# Recognition of eIF5A by a designed minibinder

Eukaryotic translation initiation factor 5A (eIF5A) helps ribosomes translate difficult sequences such as runs of proline. The site addressed here was an edge of its β-sheet, together with the adjoining sheet face and nearby loops.

Target sequence: MSDEEHQFESKADAGASKTYPQQAGTIRKGGHVLIKTRPCKVVEVSTSKTGKHGHAKCHFVAIDIFNGKKLEDIVPSSHNCDVPHVTRTDYQLIDISEDGYVSLLTENGSTKDDLKLPTDETILAQLKDGFADGKDLVVSVMASMGEEQICAVKEISGGAK

Starting minibinder, 63 residues: DELLRDVIERLKHLFKFLDMIEGEVYEFEIYFEFEGYDYKADADVEKKDGIYELLYIEIIRLN

Predicted structure:
């Protein structure tokens, strides 16, 4: 008679959660936190409190994982922050289109072709030069909060001509 | 020493984000990286007559 709550589960809801809550006082350097809706990697954590009876506050200095901008936030230590899920997946580069999109080989043999070339000048140069030279390249793709970006390029051991 | 100066600069930065109450002592704990190593700094600071006084400082390398 009490099974009605189990019937409202949906697959979209099961995959829709982009963040999870974590108490601010437990977030450490190297962790992630959402600041102004941006997924950030924490590079510095500070706490402060007034005397023995004050409530502690956490100050985070973090870097947006996509645009590299520094963001800061101050949150009571006992409050929850939103922590983004962050994933990093490697793909073999197949092609670079004239429109500035890349084609990537997934682990199951399908093609991912919805990513644009990266805007970071160093990564972009590595990718374009390596592809033009005929090198076998692996790209790392970072994903968080519905956003994806190529964040690193590596050469697979390739033969010299 | 360069490490102590770095911690002091980090504390000065924090004062900009905090509206510290005159005459009260604040306890700070900072986890940070300096020259490739991880550190923890513990500091007690009092705001007195608009001046920030460092009452206590301890810096520990974590790795």
């Amino acid at each position: 008679m009490s099974d009605e709550e189990h019937q409202f589960e949906s697959k979209a809801d099961a995959g829709a959660s982009k963040t999870y809550p974590q108490q601010a006082g437990t977030i450490r350097k190297g962790g992630h936190v959402l600041i102004k809706t941006r997924p950030c990697k924490v590079v510095e954590v500070s706490t402060s409190k007034t005397g023995k009876h004050g409530h502690a506050k956490c100050h985070f200095v973090a870097i947006d994982i996509f645009n590299g901008k520094k963001l800061e936030d101050i949150v009571p230590s006992s409050h929850n922050c939103d922590v983004p899920h962050v994933t990093r997946t490697d793909y073999q580069l197949i092609d670079i289109s004239e429109d500035g999109y890349v084609s990537l080989l997934t682990e199951n043999g399908s093609t991912k072709d919805d990513l644009k070339l990266p805007t970071d000048e160093t990564i972009l140069a590595q990718l374009k030069d390596g592809f033009a030279d005929g090198k076998d390249l692996v790209v790392s793709v970072m994903a968080s909060m519905g956003e994806e970006q190529i964040c690193a390029v590596k050469e697979i051991s390739g033969g010299a001509k | 020493d360069e490490l102590l100066r770095d911690v002091i600069e980090r504390l000065k930065h924090l004062f900009k984000f905090l509206d510290m109450i005159e005459g009260e002592v604040y306890e700070f704990e900072i986890y940070f990286e300096f020259e490739g190593y991880d550190y923890k700094a513990d500091a007690d600071v009092e705001k007195k007559d608009g001046i920030y006084e460092l009452l206590y400082i301890e810096i520990i390398r974590l790795n």

All structures were computed, and every shift in binding came from prediction, not experiment.

In the starting model, the binder's first strand extended the target's sheet, with binder Val25, Glu27, Glu29 and Tyr31 making backbone hydrogen bonds to target Gly51, Lys49, Thr47 and Val45, respectively. The binder's helix lay across target Glu44, Ser46, His59 and Glu72. Each variant carried one script-chosen edit to the binder and was compared with the parent sequence, meaning the best design up to that point.

## The outer strands and the helix face

The edit p.Ile60Val left computed binding essentially unchanged. Position 60 lay in the binder's third strand, where neither isoleucine nor the smaller valine kept a lasting contact with the target.

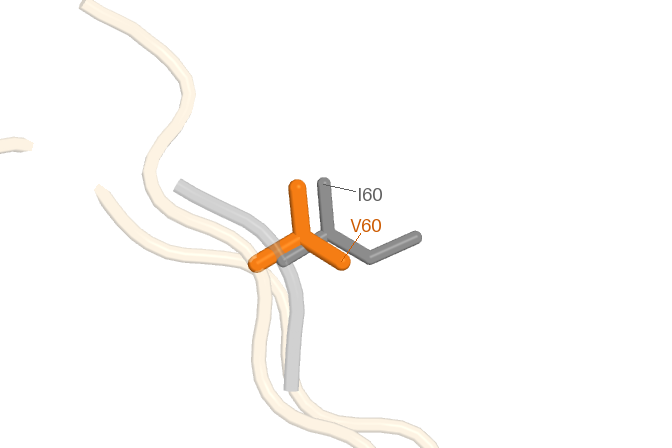
The p.Ile60Val site, with the old side chain gray and the new one orange; target residues, blue in other close-ups, are too distant to appear. Dashes in these pictures mark polar contacts in a single prediction; a bond that most other predictions lack is treated as absent in the text.

In the second strand, p.Asp38Trp was predicted to impair binding. Aspartate had formed a salt bridge with target Lys29, whereas the tryptophan variant could not be placed reliably. Lost charge pairing, added bulk or both may have been responsible.

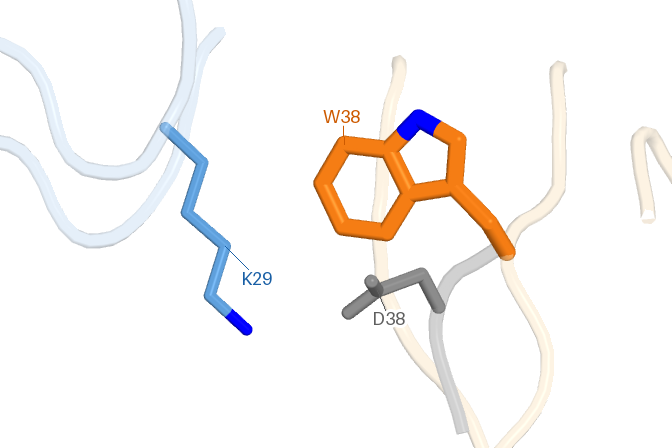
The edit p.Asp38Trp beside target Lys29.

With p.Leu14Ile, in the helix, the modelled interaction became much stronger, and this variant became the parent sequence. Leucine had rested against target Ser46 and His59, while isoleucine only grazed these residues and Glu44. Binder Glu33 also lost its salt bridge to target Lys29. Isoleucine branches closer to the backbone and fills space differently, but the contacts did not explain the gain.

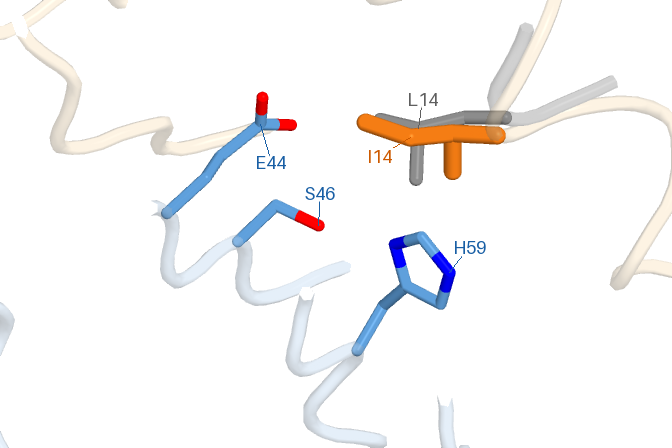
The edit p.Leu14Ile with target Glu44, Ser46 and His59.

Repeated on the new parent sequence, p.Ile60Val again made no appreciable difference to predicted binding. Both side chains remained clear of the interface, and isoleucine was retained.

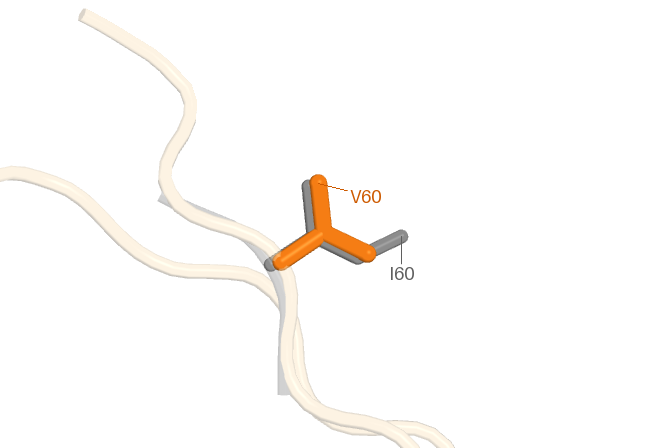
The repeated p.Ile60Val edit, with no target residue near enough to draw.

## The pairing strand near target Val45 and Lys29

Computed binding fell sharply with p.Tyr31Leu. Tyrosine had paired through its backbone with target Val45, and the leucine variant had no well-defined bound arrangement. Since leucine offers the same backbone groups, the aromatic side chain may have helped hold the strand in position.

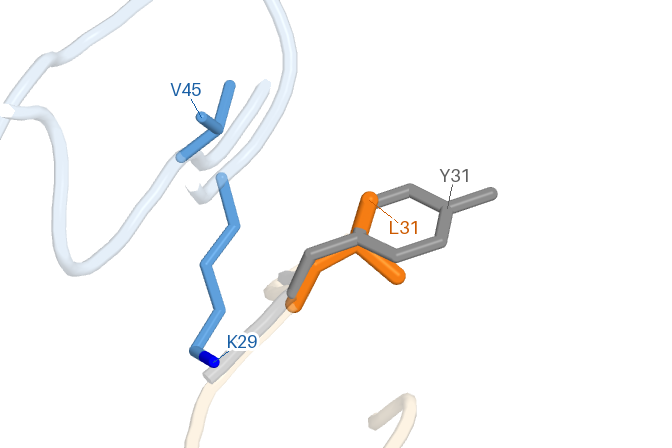
The edit p.Tyr31Leu with target Lys29 and Val45.

Further along the strand, p.Glu33Gln was predicted to impair binding severely. Glutamate had made only glancing contact with target Lys29 and Val43 in the parent sequence, and the variant's placement was uncertain. Glutamine is similar in size but neutral, suggesting that negative charge near the lysine mattered even without a steady salt bridge.

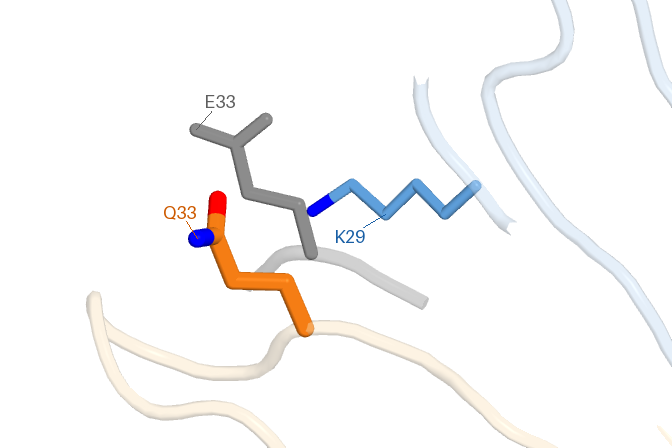
The edit p.Glu33Gln near target Lys29.

## The early helix and the surroundings of target Glu44

The helix edit p.Arg10Ala made the modelled interaction much weaker. Arginine had lain against target Glu44 and formed a salt bridge with it. Alanine has neither the reach nor the charge to do so, which plausibly explained why no dependable complex emerged.

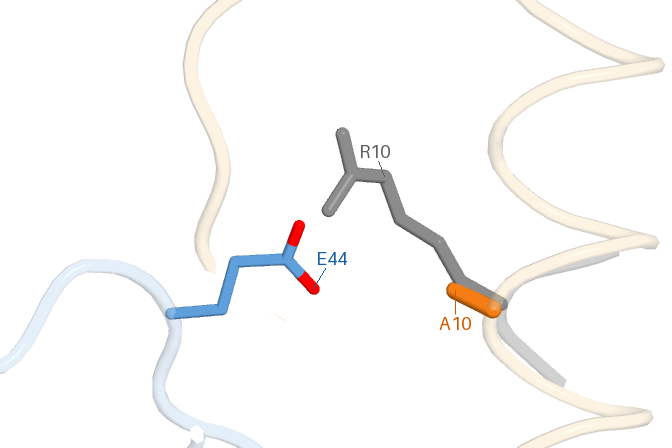
The edit p.Arg10Ala opposite target Glu44.

Computed binding held level with p.Arg5Glu, and the edit was not kept. Neither residue at this helix position engaged the target consistently, probably explaining the tolerance of a charge reversal. Binder Ile14 settled against target His59 without evident benefit.

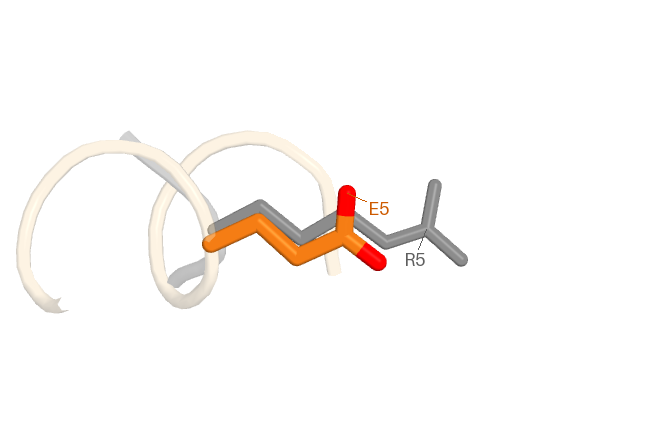
The p.Arg5Glu site, with no target residue within drawing distance.

In the first strand, p.Phe32Met lowered computed binding greatly. Phenylalanine had only brushed target Lys29, Val43 and Glu44, whereas methionine pressed against Glu44. Closer contact was therefore no guarantee of improvement. The ring may have supported the binder's own fold, although the target contacts could not establish this.

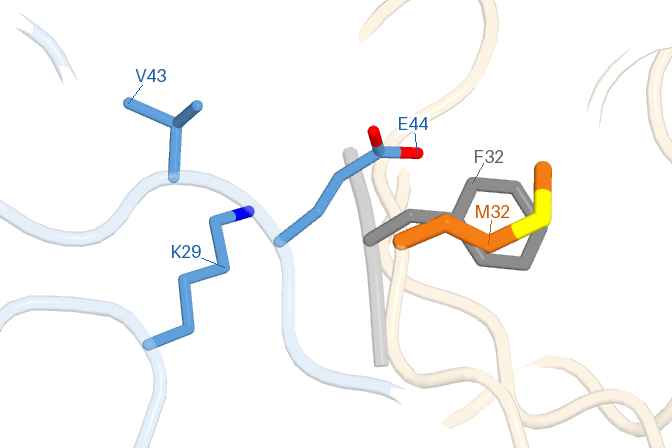
The edit p.Phe32Met with target Lys29, Val43 and Glu44.

## The helix over target His59 and Glu72

The edit p.His13Asn was predicted to improve binding and was carried forward. Asparagine preserved the hydrogen bond to target Glu72 while giving up histidine's packing against it, and binder Ile14 gained packing against target His59. A compact polar side chain may have let the helix seat better, though the same Ile14 contact had brought no benefit with p.Arg5Glu.

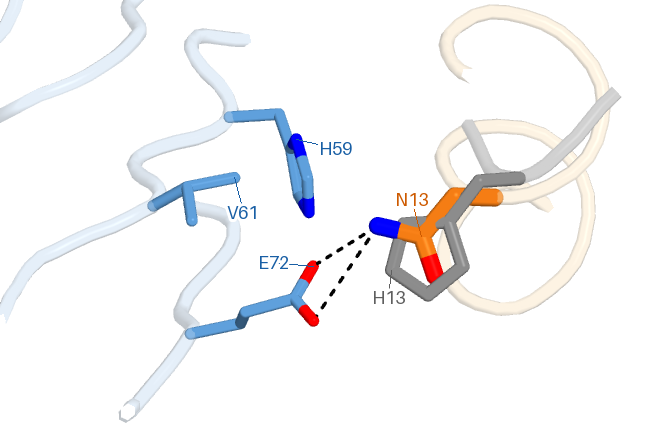
The edit p.His13Asn with target His59, Val61 and Glu72.

One helical turn along, p.Phe17Thr weakened the modelled interaction markedly. Phenylalanine had covered target His59, Glu72 and Ile74, but threonine scarcely reached His59. The backbone hydrogen bond from binder Val25 to target Thr50 also disappeared. Threonine appeared too small for this broad patch.

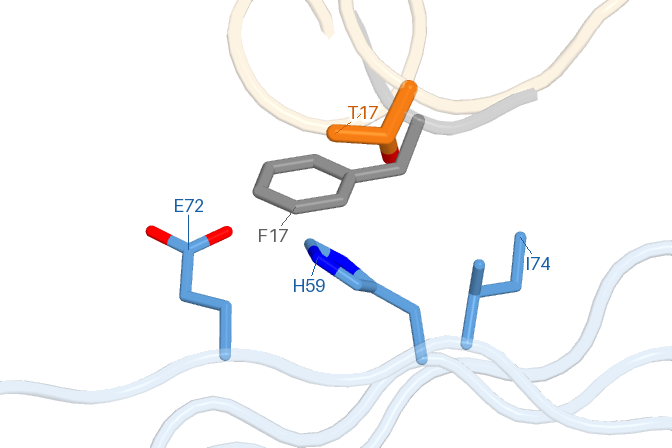
The edit p.Phe17Thr with target His59, Glu72 and Ile74.

## The sheet edge and the outer side of the helix

With p.Glu29Phe, in the pairing strand, computed binding went down steeply. The backbone hydrogen bond to target Thr47 survived. Elsewhere, binder Tyr26 gained contact with target Lys49, while binder Val25 lost its backbone bond to target Thr50. The ring may have disturbed the strand's alignment, or the lost charge may have complemented nearby target lysines.

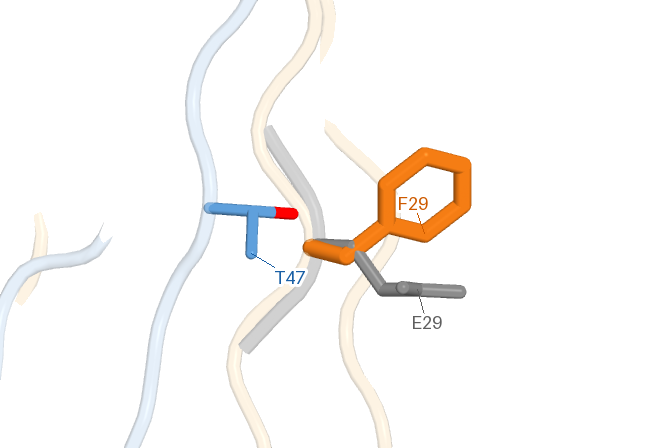
The edit p.Glu29Phe across from target Thr47.

The helix edit p.Lys12Glu had little effect on predicted binding, so the parent sequence stood. As at binder position 5, neither the positive nor the negative side chain had a persistent partner on the target.

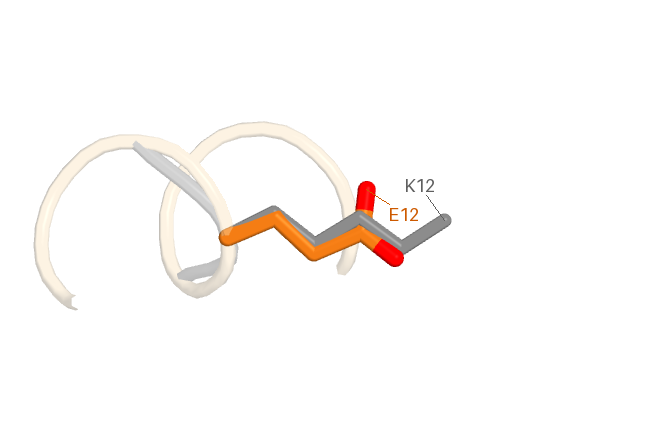
The p.Lys12Glu site, with no target residue close enough to show.

Back in the pairing strand, p.Tyr26Gln was predicted to impair binding substantially. Tyrosine had leaned on target Thr50, and the glutamine variant could not be positioned with confidence. A flexible amide was probably a poor substitute for the flat packing surface of the ring.

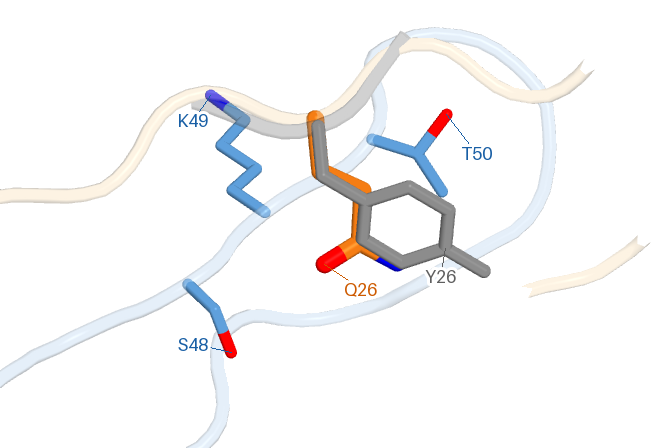
The p.Tyr26Gln variant overlaid on its parent's pose, with target Ser48, Lys49 and Thr50.

## The patch around target Ile74

The modelled interaction grew stronger with p.Phe17Trp, which entered the parent sequence. Tryptophan kept phenylalanine's contacts with target His59, Glu72 and Ile74, extended to Asp73 and formed a hydrogen bond with Glu72. Binder Val25 also regained backbone pairing with target Gly51. The indole, a broad ring system bearing a hydrogen-bond donor, seemed well suited to this partly polar, partly hydrophobic surface.

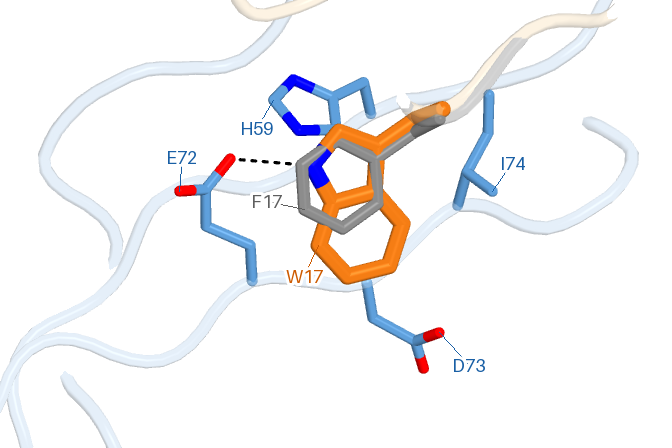
The edit p.Phe17Trp with target His59, Glu72, Asp73 and Ile74.

At the same position, p.Trp17Asp caused a large drop in computed binding. Aspartate hydrogen-bonded to target His59 and still touched Ile74, but it gave up the ring's wide coverage and brought a negative charge close to Glu72. Binder Leu18 also lost its packing against target Ile74. Repulsion probably compounded the loss of surface already seen with threonine.

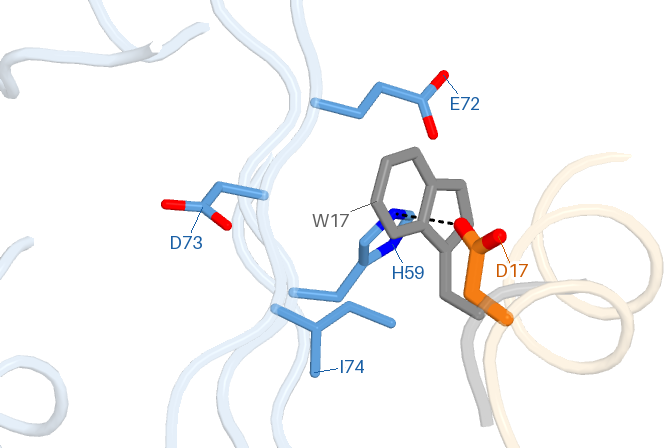
The edit p.Trp17Asp with target His59, Glu72, Asp73 and Ile74.

## The strand beside target Lys29 and Val43

Predicted binding stayed about the same with p.Glu33Asp, which was not adopted. Both acids lightly touched target Lys29 and Val43, and the loss of pairing between binder Val25 and target Gly51 carried no clear cost. Set beside the glutamine variant, this suggested that charge mattered more than length at position 33.

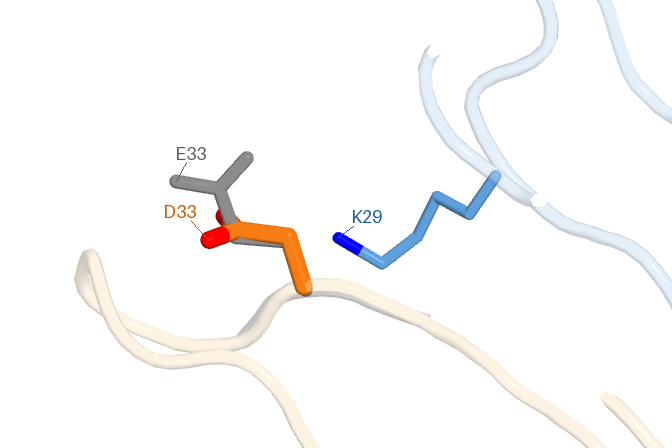
The edit p.Glu33Asp near target Lys29.

The neighbouring edit p.Phe32Glu left the modelled interaction far weaker. Phenylalanine had skimmed target Lys29, Val43 and Glu44, and the variant yielded no trustworthy binding geometry. Repulsion from target Glu44 was possible, but neutral methionine had also fared badly, making loss of the ring the more general explanation.

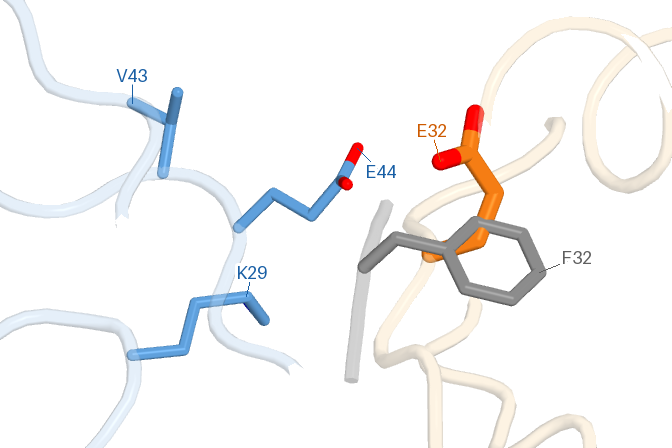
The p.Phe32Glu variant overlaid on its parent's pose, with target Lys29, Val43 and Glu44.

## The interface as a whole

The best design combined p.Leu14Ile, p.His13Asn and p.Phe17Trp. Its predicted binding was far better than that of the starting minibinder, and its interface was modelled with confidence.

Final sequence: DELLRDVIERLKNIFKWLDMIEGEVYEFEIYFEFEGYDYKADADVEKKDGIYELLYIEIIRLN

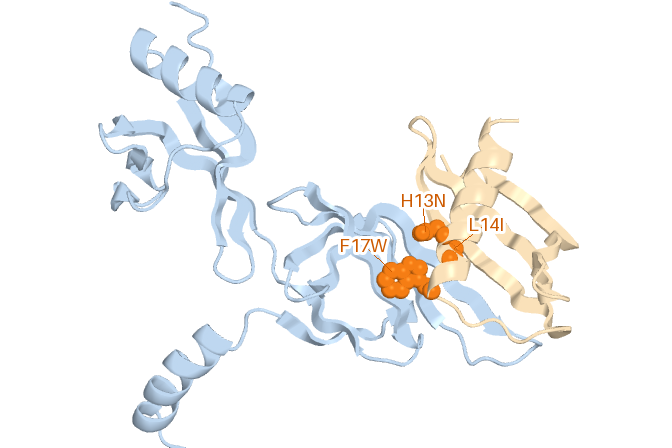
The final complex, with the target pale blue, the binder pale orange and the side chains that differ from the start as orange spheres.

The predictions favored a binder strand paired with the target's edge from Val45 to Gly51, with aromatic residues at binder positions 26, 31 and 32 and glutamate retained at 29. They also favored complementary charges: binder Arg10 against target Glu44, and binder Asp38 plus an acid at position 33 near target Lys29. On the binder's helix, the preferred residues were a compact hydrogen-bonding asparagine at 13 for target Glu72, isoleucine at 14 against target His59, and a large aromatic at 17, with tryptophan the best of those tried.

The models argued against removing those rings, neutralizing those charges, or putting a small or acidic side chain at position 17. Binder positions 5, 12 and 60, away from the interface, tolerated the edits tried but offered no predicted gain.